The target is a putative restriction endonuclease domain-containing protein.

Target sequence: MTEVLAMPQDLHSGPWTIDEVVAMPENGSRYELVEGRLVVSPVPAKPHQMASKRLEKFLDAAAPPELEANREVNLQVGADLLVPDVMVATAEVLGGPGQFVESADVVLVAEILSPGNSKFERAWKPQRYAEAGILFYVEVDLSVEPQVTFLRRQGRDYVKVAEAKSGERLEVSRPFPLSFDPGELVGPRRSAG

Starting binder: SSRKYYIMIIRQRIGGKNEFILFLNDGVEEYIVTVYVTKADPNDPNLFRLDLYYEGELIEIRYVKAKDLAELLEELKKASKELINRILQ

All structures here are models, and the effects on binding are computed estimates that no experiment has tested.

## Mutant 1: strands 2 and 4

K17D+F20Y+F48D is expected to reduce affinity relative to the starting binder. F48, on strand 4, originally rests against target L11, while K17 and F20 on strand 2 contribute little contact. The mutant cannot be placed reliably. A charge beside that leucine is a plausible culprit, though the mutations are not tested separately.

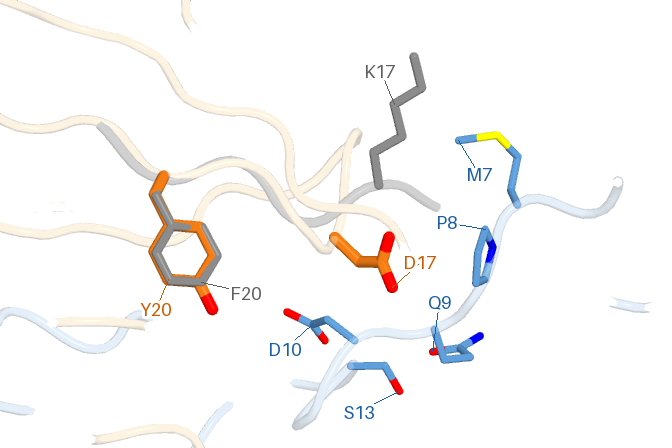
F20Y and K17D, laid onto the earlier pose near target M7, Q9 and D10, with old side chains gray, new ones orange and target residues blue. Here and below, any dashes link polar atoms that lie close in one sampled model; the text counts only contacts that most of the models share.

## Mutant 2: position 11

R11A is expected to enhance affinity greatly. This strand 1 residue keeps its backbone pairing with target L38, but now also packs against target W16 and L38 and makes a backbone hydrogen bond to W16. The binder shifts, and its M8 reaches target S118. A methyl group probably fits this hydrophobic spot better than a long, charged arginine. This becomes the best design so far.

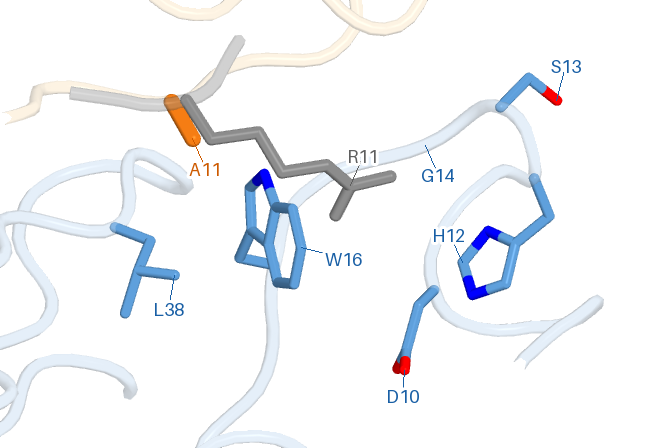
R11A beside target W16 and L38.

## Mutant 3: helix 1 and its preceding loop

D68L+L73V is predicted to reduce affinity. The new loop leucine finds target L5, but shortening helix residue 73 removes its contact with target V40. That loss may outweigh the gain, and valine is also less comfortable in a helix.

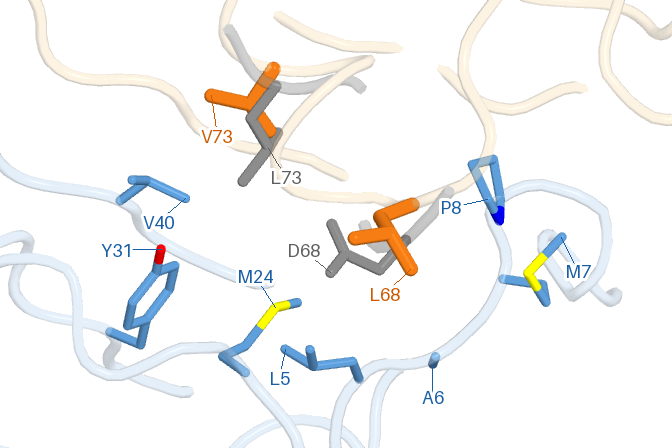
D68L and L73V with target L5 and V40.

## Mutant 4: positions 9, 39 and 73

Reduced affinity is also expected from I9L+K39I+L73K. On the binder's sheet, L9 preserves the contacts with target V40 and I39 picks up target Q9. The pose shifts, and helix residue 73 trades packing on V40 for a hydrogen bond to target S29. Both replacements of L73 lose V40, suggesting that this leucine matters, although neither is made alone.

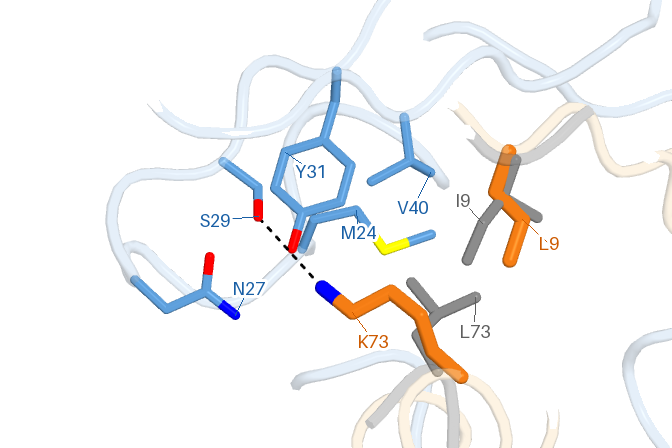
I9L and L73K near target S29 and V40.

## Mutant 5: positions 13, 18 and 72

R13V+N18E+L72V leaves predicted affinity about the same. On strand 1, valine gives up arginine's hydrogen bonds and its salt bridge to target E20, yet still touches target H12 and G14. In the shifted pose, binder E18 hydrogen-bonds to target W16, and binder E74 to target N27 and Y31, perhaps compensating. Helix residue 72 hardly participates.

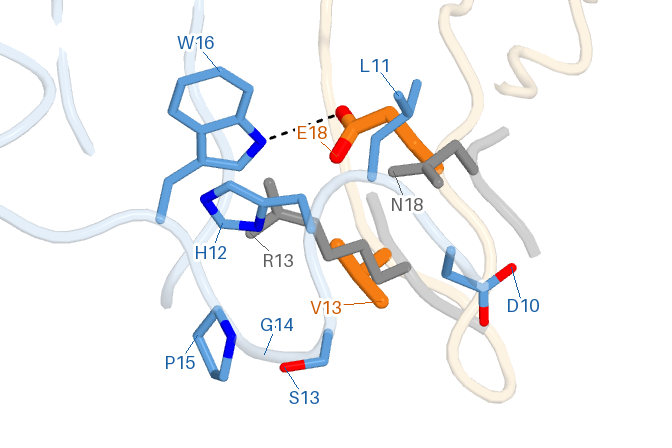
R13V and N18E around target H12, G14 and W16.

## Mutant 6: position 69

L69F is expected to have little effect on affinity. The helix leucine already covers target W16 and M24. The ring adds target M7 and L38, but binder I9 loses its packing on target V40, so the changes may cancel.

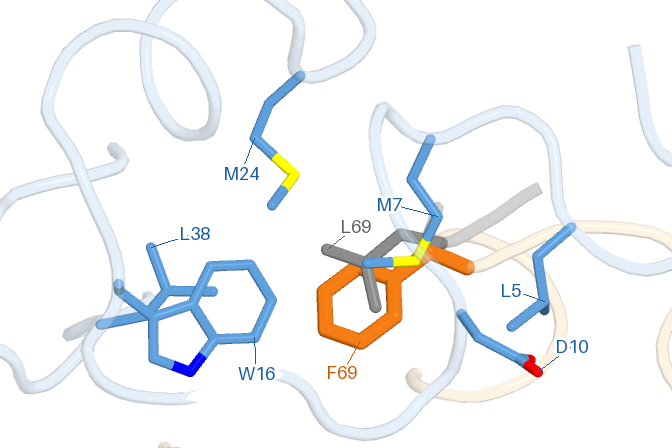
L69F among target M7, W16, M24 and L38.

## Mutant 7: positions 13, 18 and 67

No real change in affinity is predicted for R13Y+N18M+K67I. Y13 lies against target H12 and S13 without arginine's polar bonds, and binder A11 loses target W16. New packing by M18 on target L11 and H12 may offset this, while loop residue I67 only grazes the target.

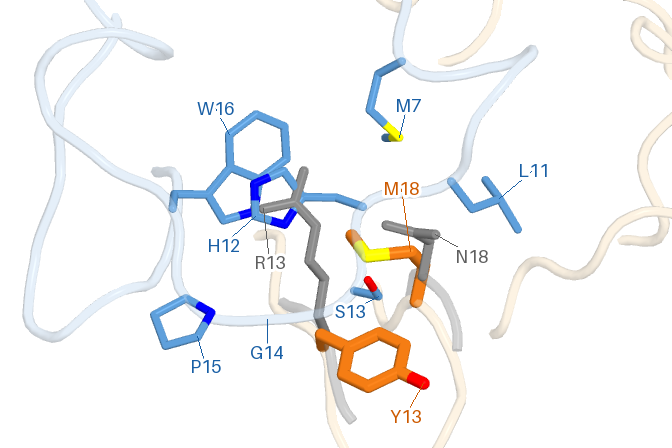
R13Y and N18M beside target L11, H12 and S13.

## Mutant 8: two lysines

With K39M+K67H, expected affinity holds steady. Residue 39 on strand 3 makes no lasting contact before or after, and loop residue 67 loses only a glancing touch on target A6 and M7.

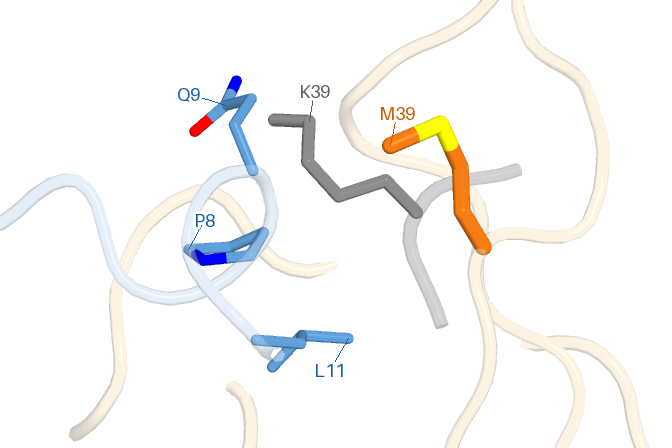
K39M near target P8, Q9 and L11.

## Mutant 9: tryptophans on strand 1

I10W+A11W is expected to reduce affinity. W10 adds target V39 to its contact with target R37, and W11 keeps the alanine's partners. The binder moves, however, and its M8, I9 and L69 lose packing on target F120, V40 and W16, respectively. The two bulky rings seem to be accommodated at the expense of the surrounding fit.

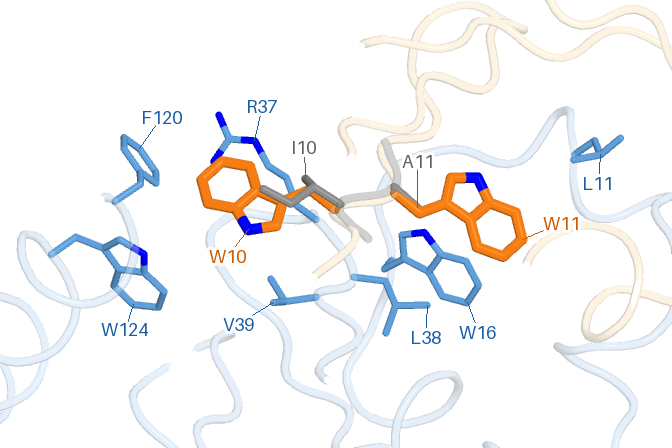
I10W and A11W with target W16, R37, L38 and V39.

## Mutant 10: position 13

R13S is predicted to be neutral for affinity. Serine keeps a hydrogen bond to the backbone of target H12 and packs on target S13 and G14, while binder N18 and K39 gain hydrogen bonds to the target backbone. The salt bridge to target E20 appears dispensable.

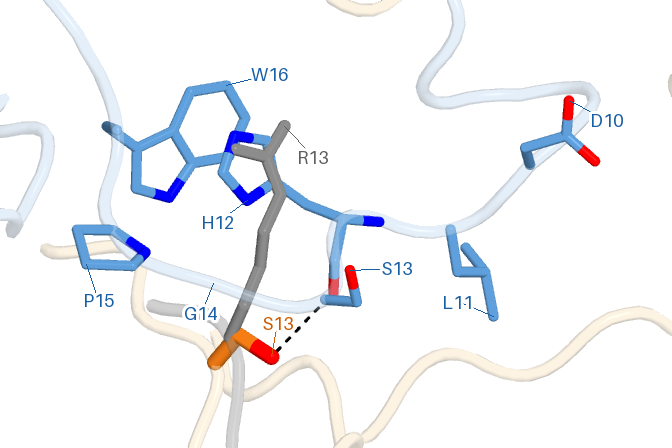
R13S against target H12, S13 and G14.

## Mutant 11: positions 9, 67 and 69

I9N+K67M+L69M is expected to reduce affinity sharply. Beforehand, I9 pairs with and packs against target V40, L69 covers target W16 and M24, and K67 is peripheral. The mutant has no reliable pose to inspect. Asparagine, polar and a poor strand former, is the likeliest suspect, but the methionines cannot be excluded.

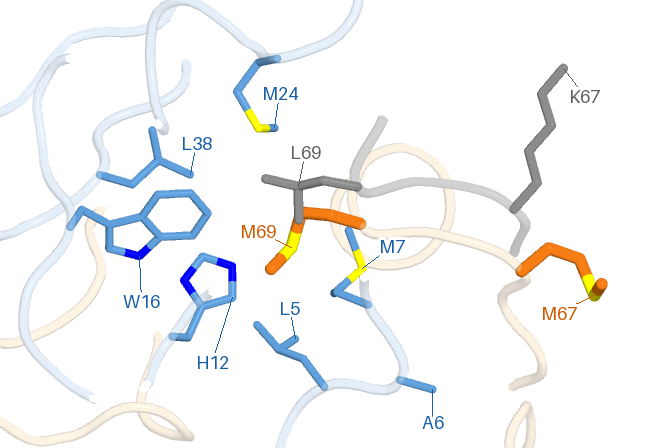
L69M and K67M with target M7, W16 and M24.

## Mutant 12: positions 6 and 68

Predicted affinity barely responds to Y6W+D68I. On strand 1, tryptophan sits on target P42 as tyrosine does. The loop isoleucine gains target M7, with no evident benefit.

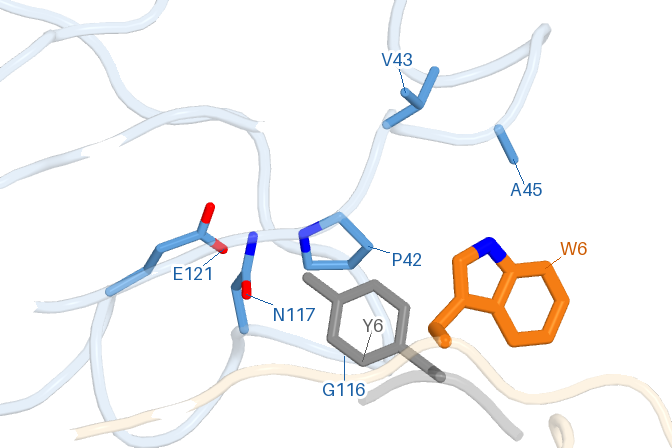
Y6W near target P42, G116 and E121.

## Mutant 13: position 18

N18S is expected to preserve affinity. This strand 2 residue goes from brushing target D10 and H12 to packing on target L11, apparently too small a difference to matter.

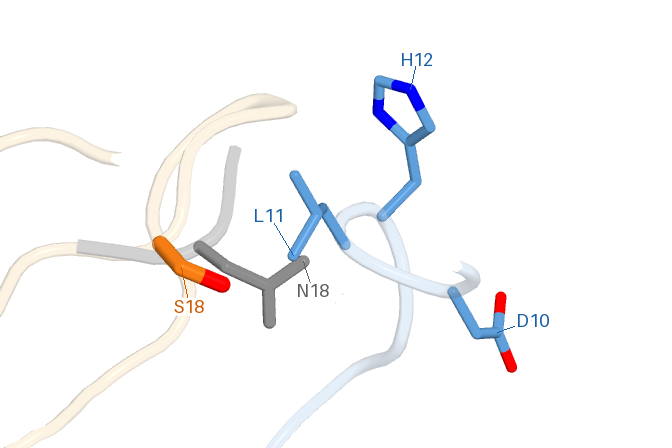
N18S beside target D10, L11 and H12.

## Mutant 14: positions 16 and 48

G16T+F48L makes little difference to modeled affinity. Loop residue 16 stays off the target, and residue 48 moves from target M7 to P8. Leucine keeps this strand 4 site hydrophobic, which may be why it is tolerated.

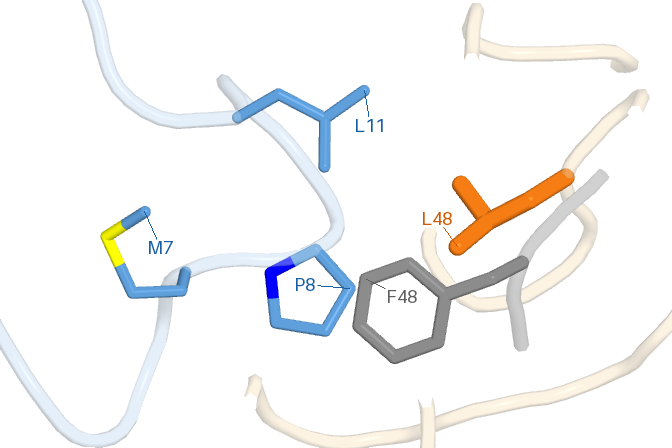
F48L near target M7, P8 and L11.

## Mutant 15: position 67

For K67R, the prediction is again unchanged affinity. The charge is conserved, and the loop gives up only marginal contact with target A6 and M7.

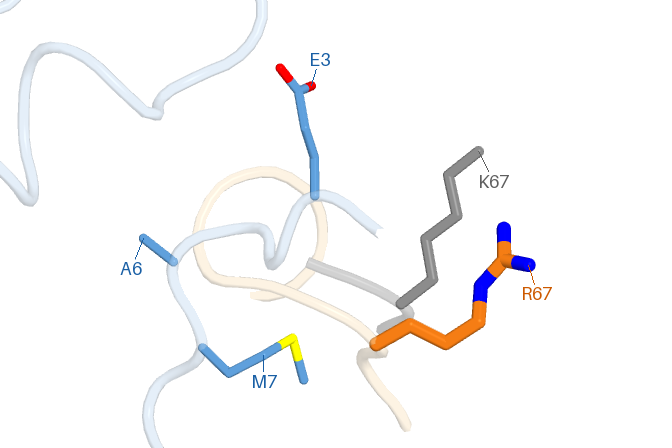
K67R with target E3, A6 and M7.

## Mutant 16: positions 39, 67 and 69

K39T+K67S+L69F is expected neither to enhance nor to reduce affinity. T39 and S67 merely skim the target's N-terminal segment. F69 adds target L38 to W16 and M24, and as in mutant 6 the wider contact brings no clear return.

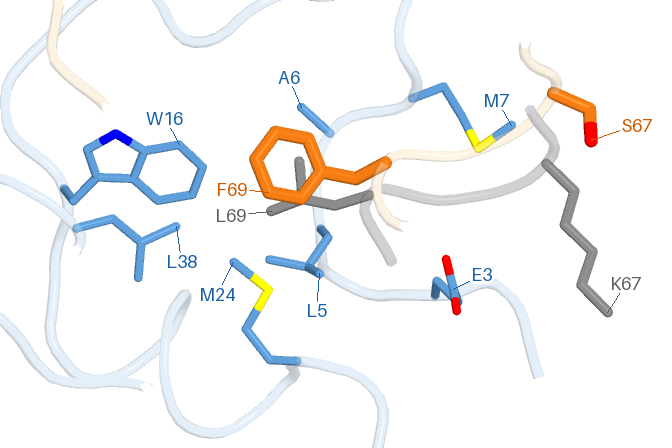
L69F and K67S near target M7, W16, M24 and L38.

## Mutant 17: positions 6 and 69

Y6R+L69F is expected to enhance affinity. Arginine retains the tyrosine's contact with target P42, extends to target G116 and N117, and forms a salt bridge with target E121. F69 repeats its contacts from mutant 6, and binder M8, I10 and E30 gain packing on target E121, F120 and S118, respectively. Since L69F alone is neutral, the gain points to R6, at least alongside F69, probably because it offers both an aliphatic stem and a complementary charge. Both mutations join R11A in the best design so far.

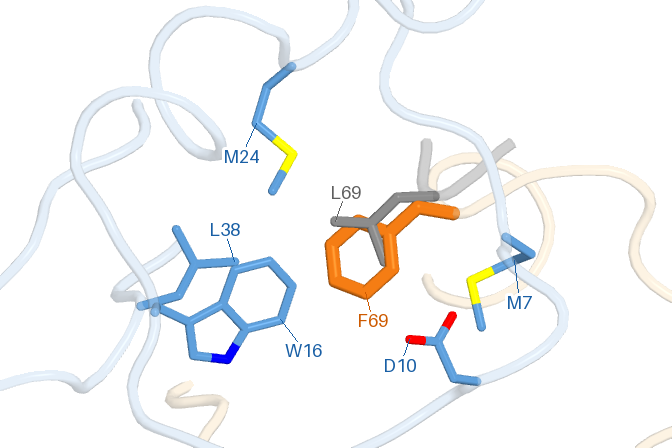
L69F surrounded by target M7, W16, M24 and L38.

## Mutant 18: positions 13, 20 and 70

On that background, R13V+F20Y+A70F is predicted to enhance affinity further. V13 loses the salt bridge to target E20 but lies along target H12, S13 and G14. Residue 20, previously out of contact, now hydrogen-bonds to the backbone of target D10, presumably through its new hydroxyl. On the helix, where alanine scarcely reaches the target, F70 meets target P8, M24 and P25. Earlier mutants replacing R13 are neutral, so Y20 or F70 seems the likelier source of the gain, though neither is isolated. All three mutations are kept.

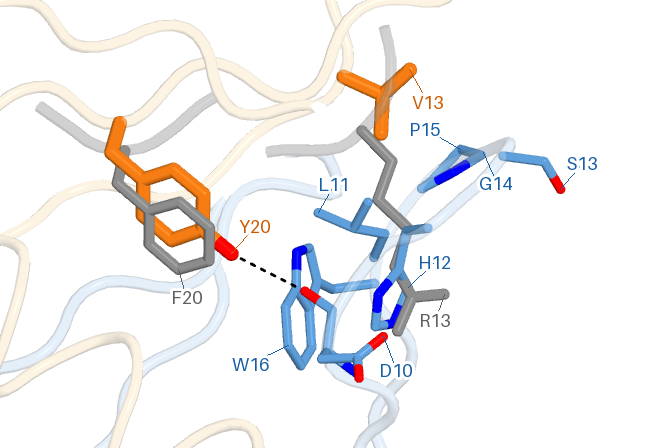
R13V and F20Y along target D10, H12, S13 and G14.

## What the target favors

The best design overall is mutant 18, carrying Y6R+R11A+R13V+F20Y+L69F+A70F. Its interface is modeled with confidence, and its expected affinity is far above that of the start.

Final binder: SSRKYRIMIIAQVIGGKNEYILFLNDGVEEYIVTVYVTKADPNDPNLFRLDLYYEGELIEIRYVKAKDFFELLEELKKASKELINRILQ

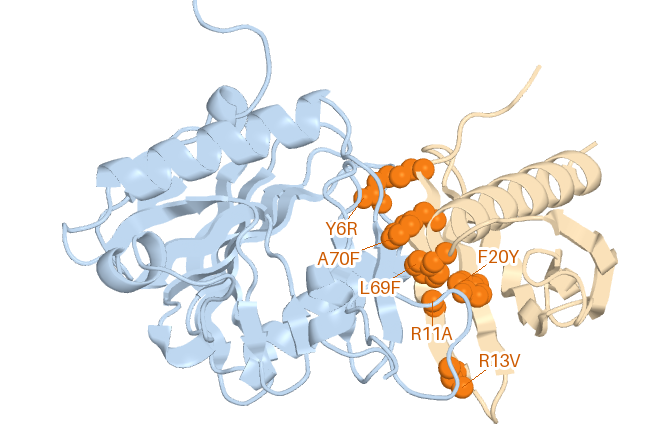
The final complex, with the target pale blue, the binder pale orange and side chains that differ from the start as orange spheres.

The predictions favor a binder whose first strand pairs with target L38 and V40 through positions 11 and 9. Alanine at 11 is the clearest preference, and the best design keeps hydrophobic residues at 8 to 10. Arginine at 6 complements target E121. On the helix, leucine at 73 appears worth keeping, leucine or phenylalanine at 69 covers target W16, and phenylalanine at 70 reaches target M24 and P25, favored in combination with V13 and Y20.

Binder positions 13, 18, 39 and 67 accept varied side chains. The predictions argue against arginine at 11 and paired tryptophans at 10 and 11. Less certainly, because the evidence comes from mutations combined across different sites, they also disfavor asparagine at 9, aspartate at 48, and a shorter or charged residue at 73.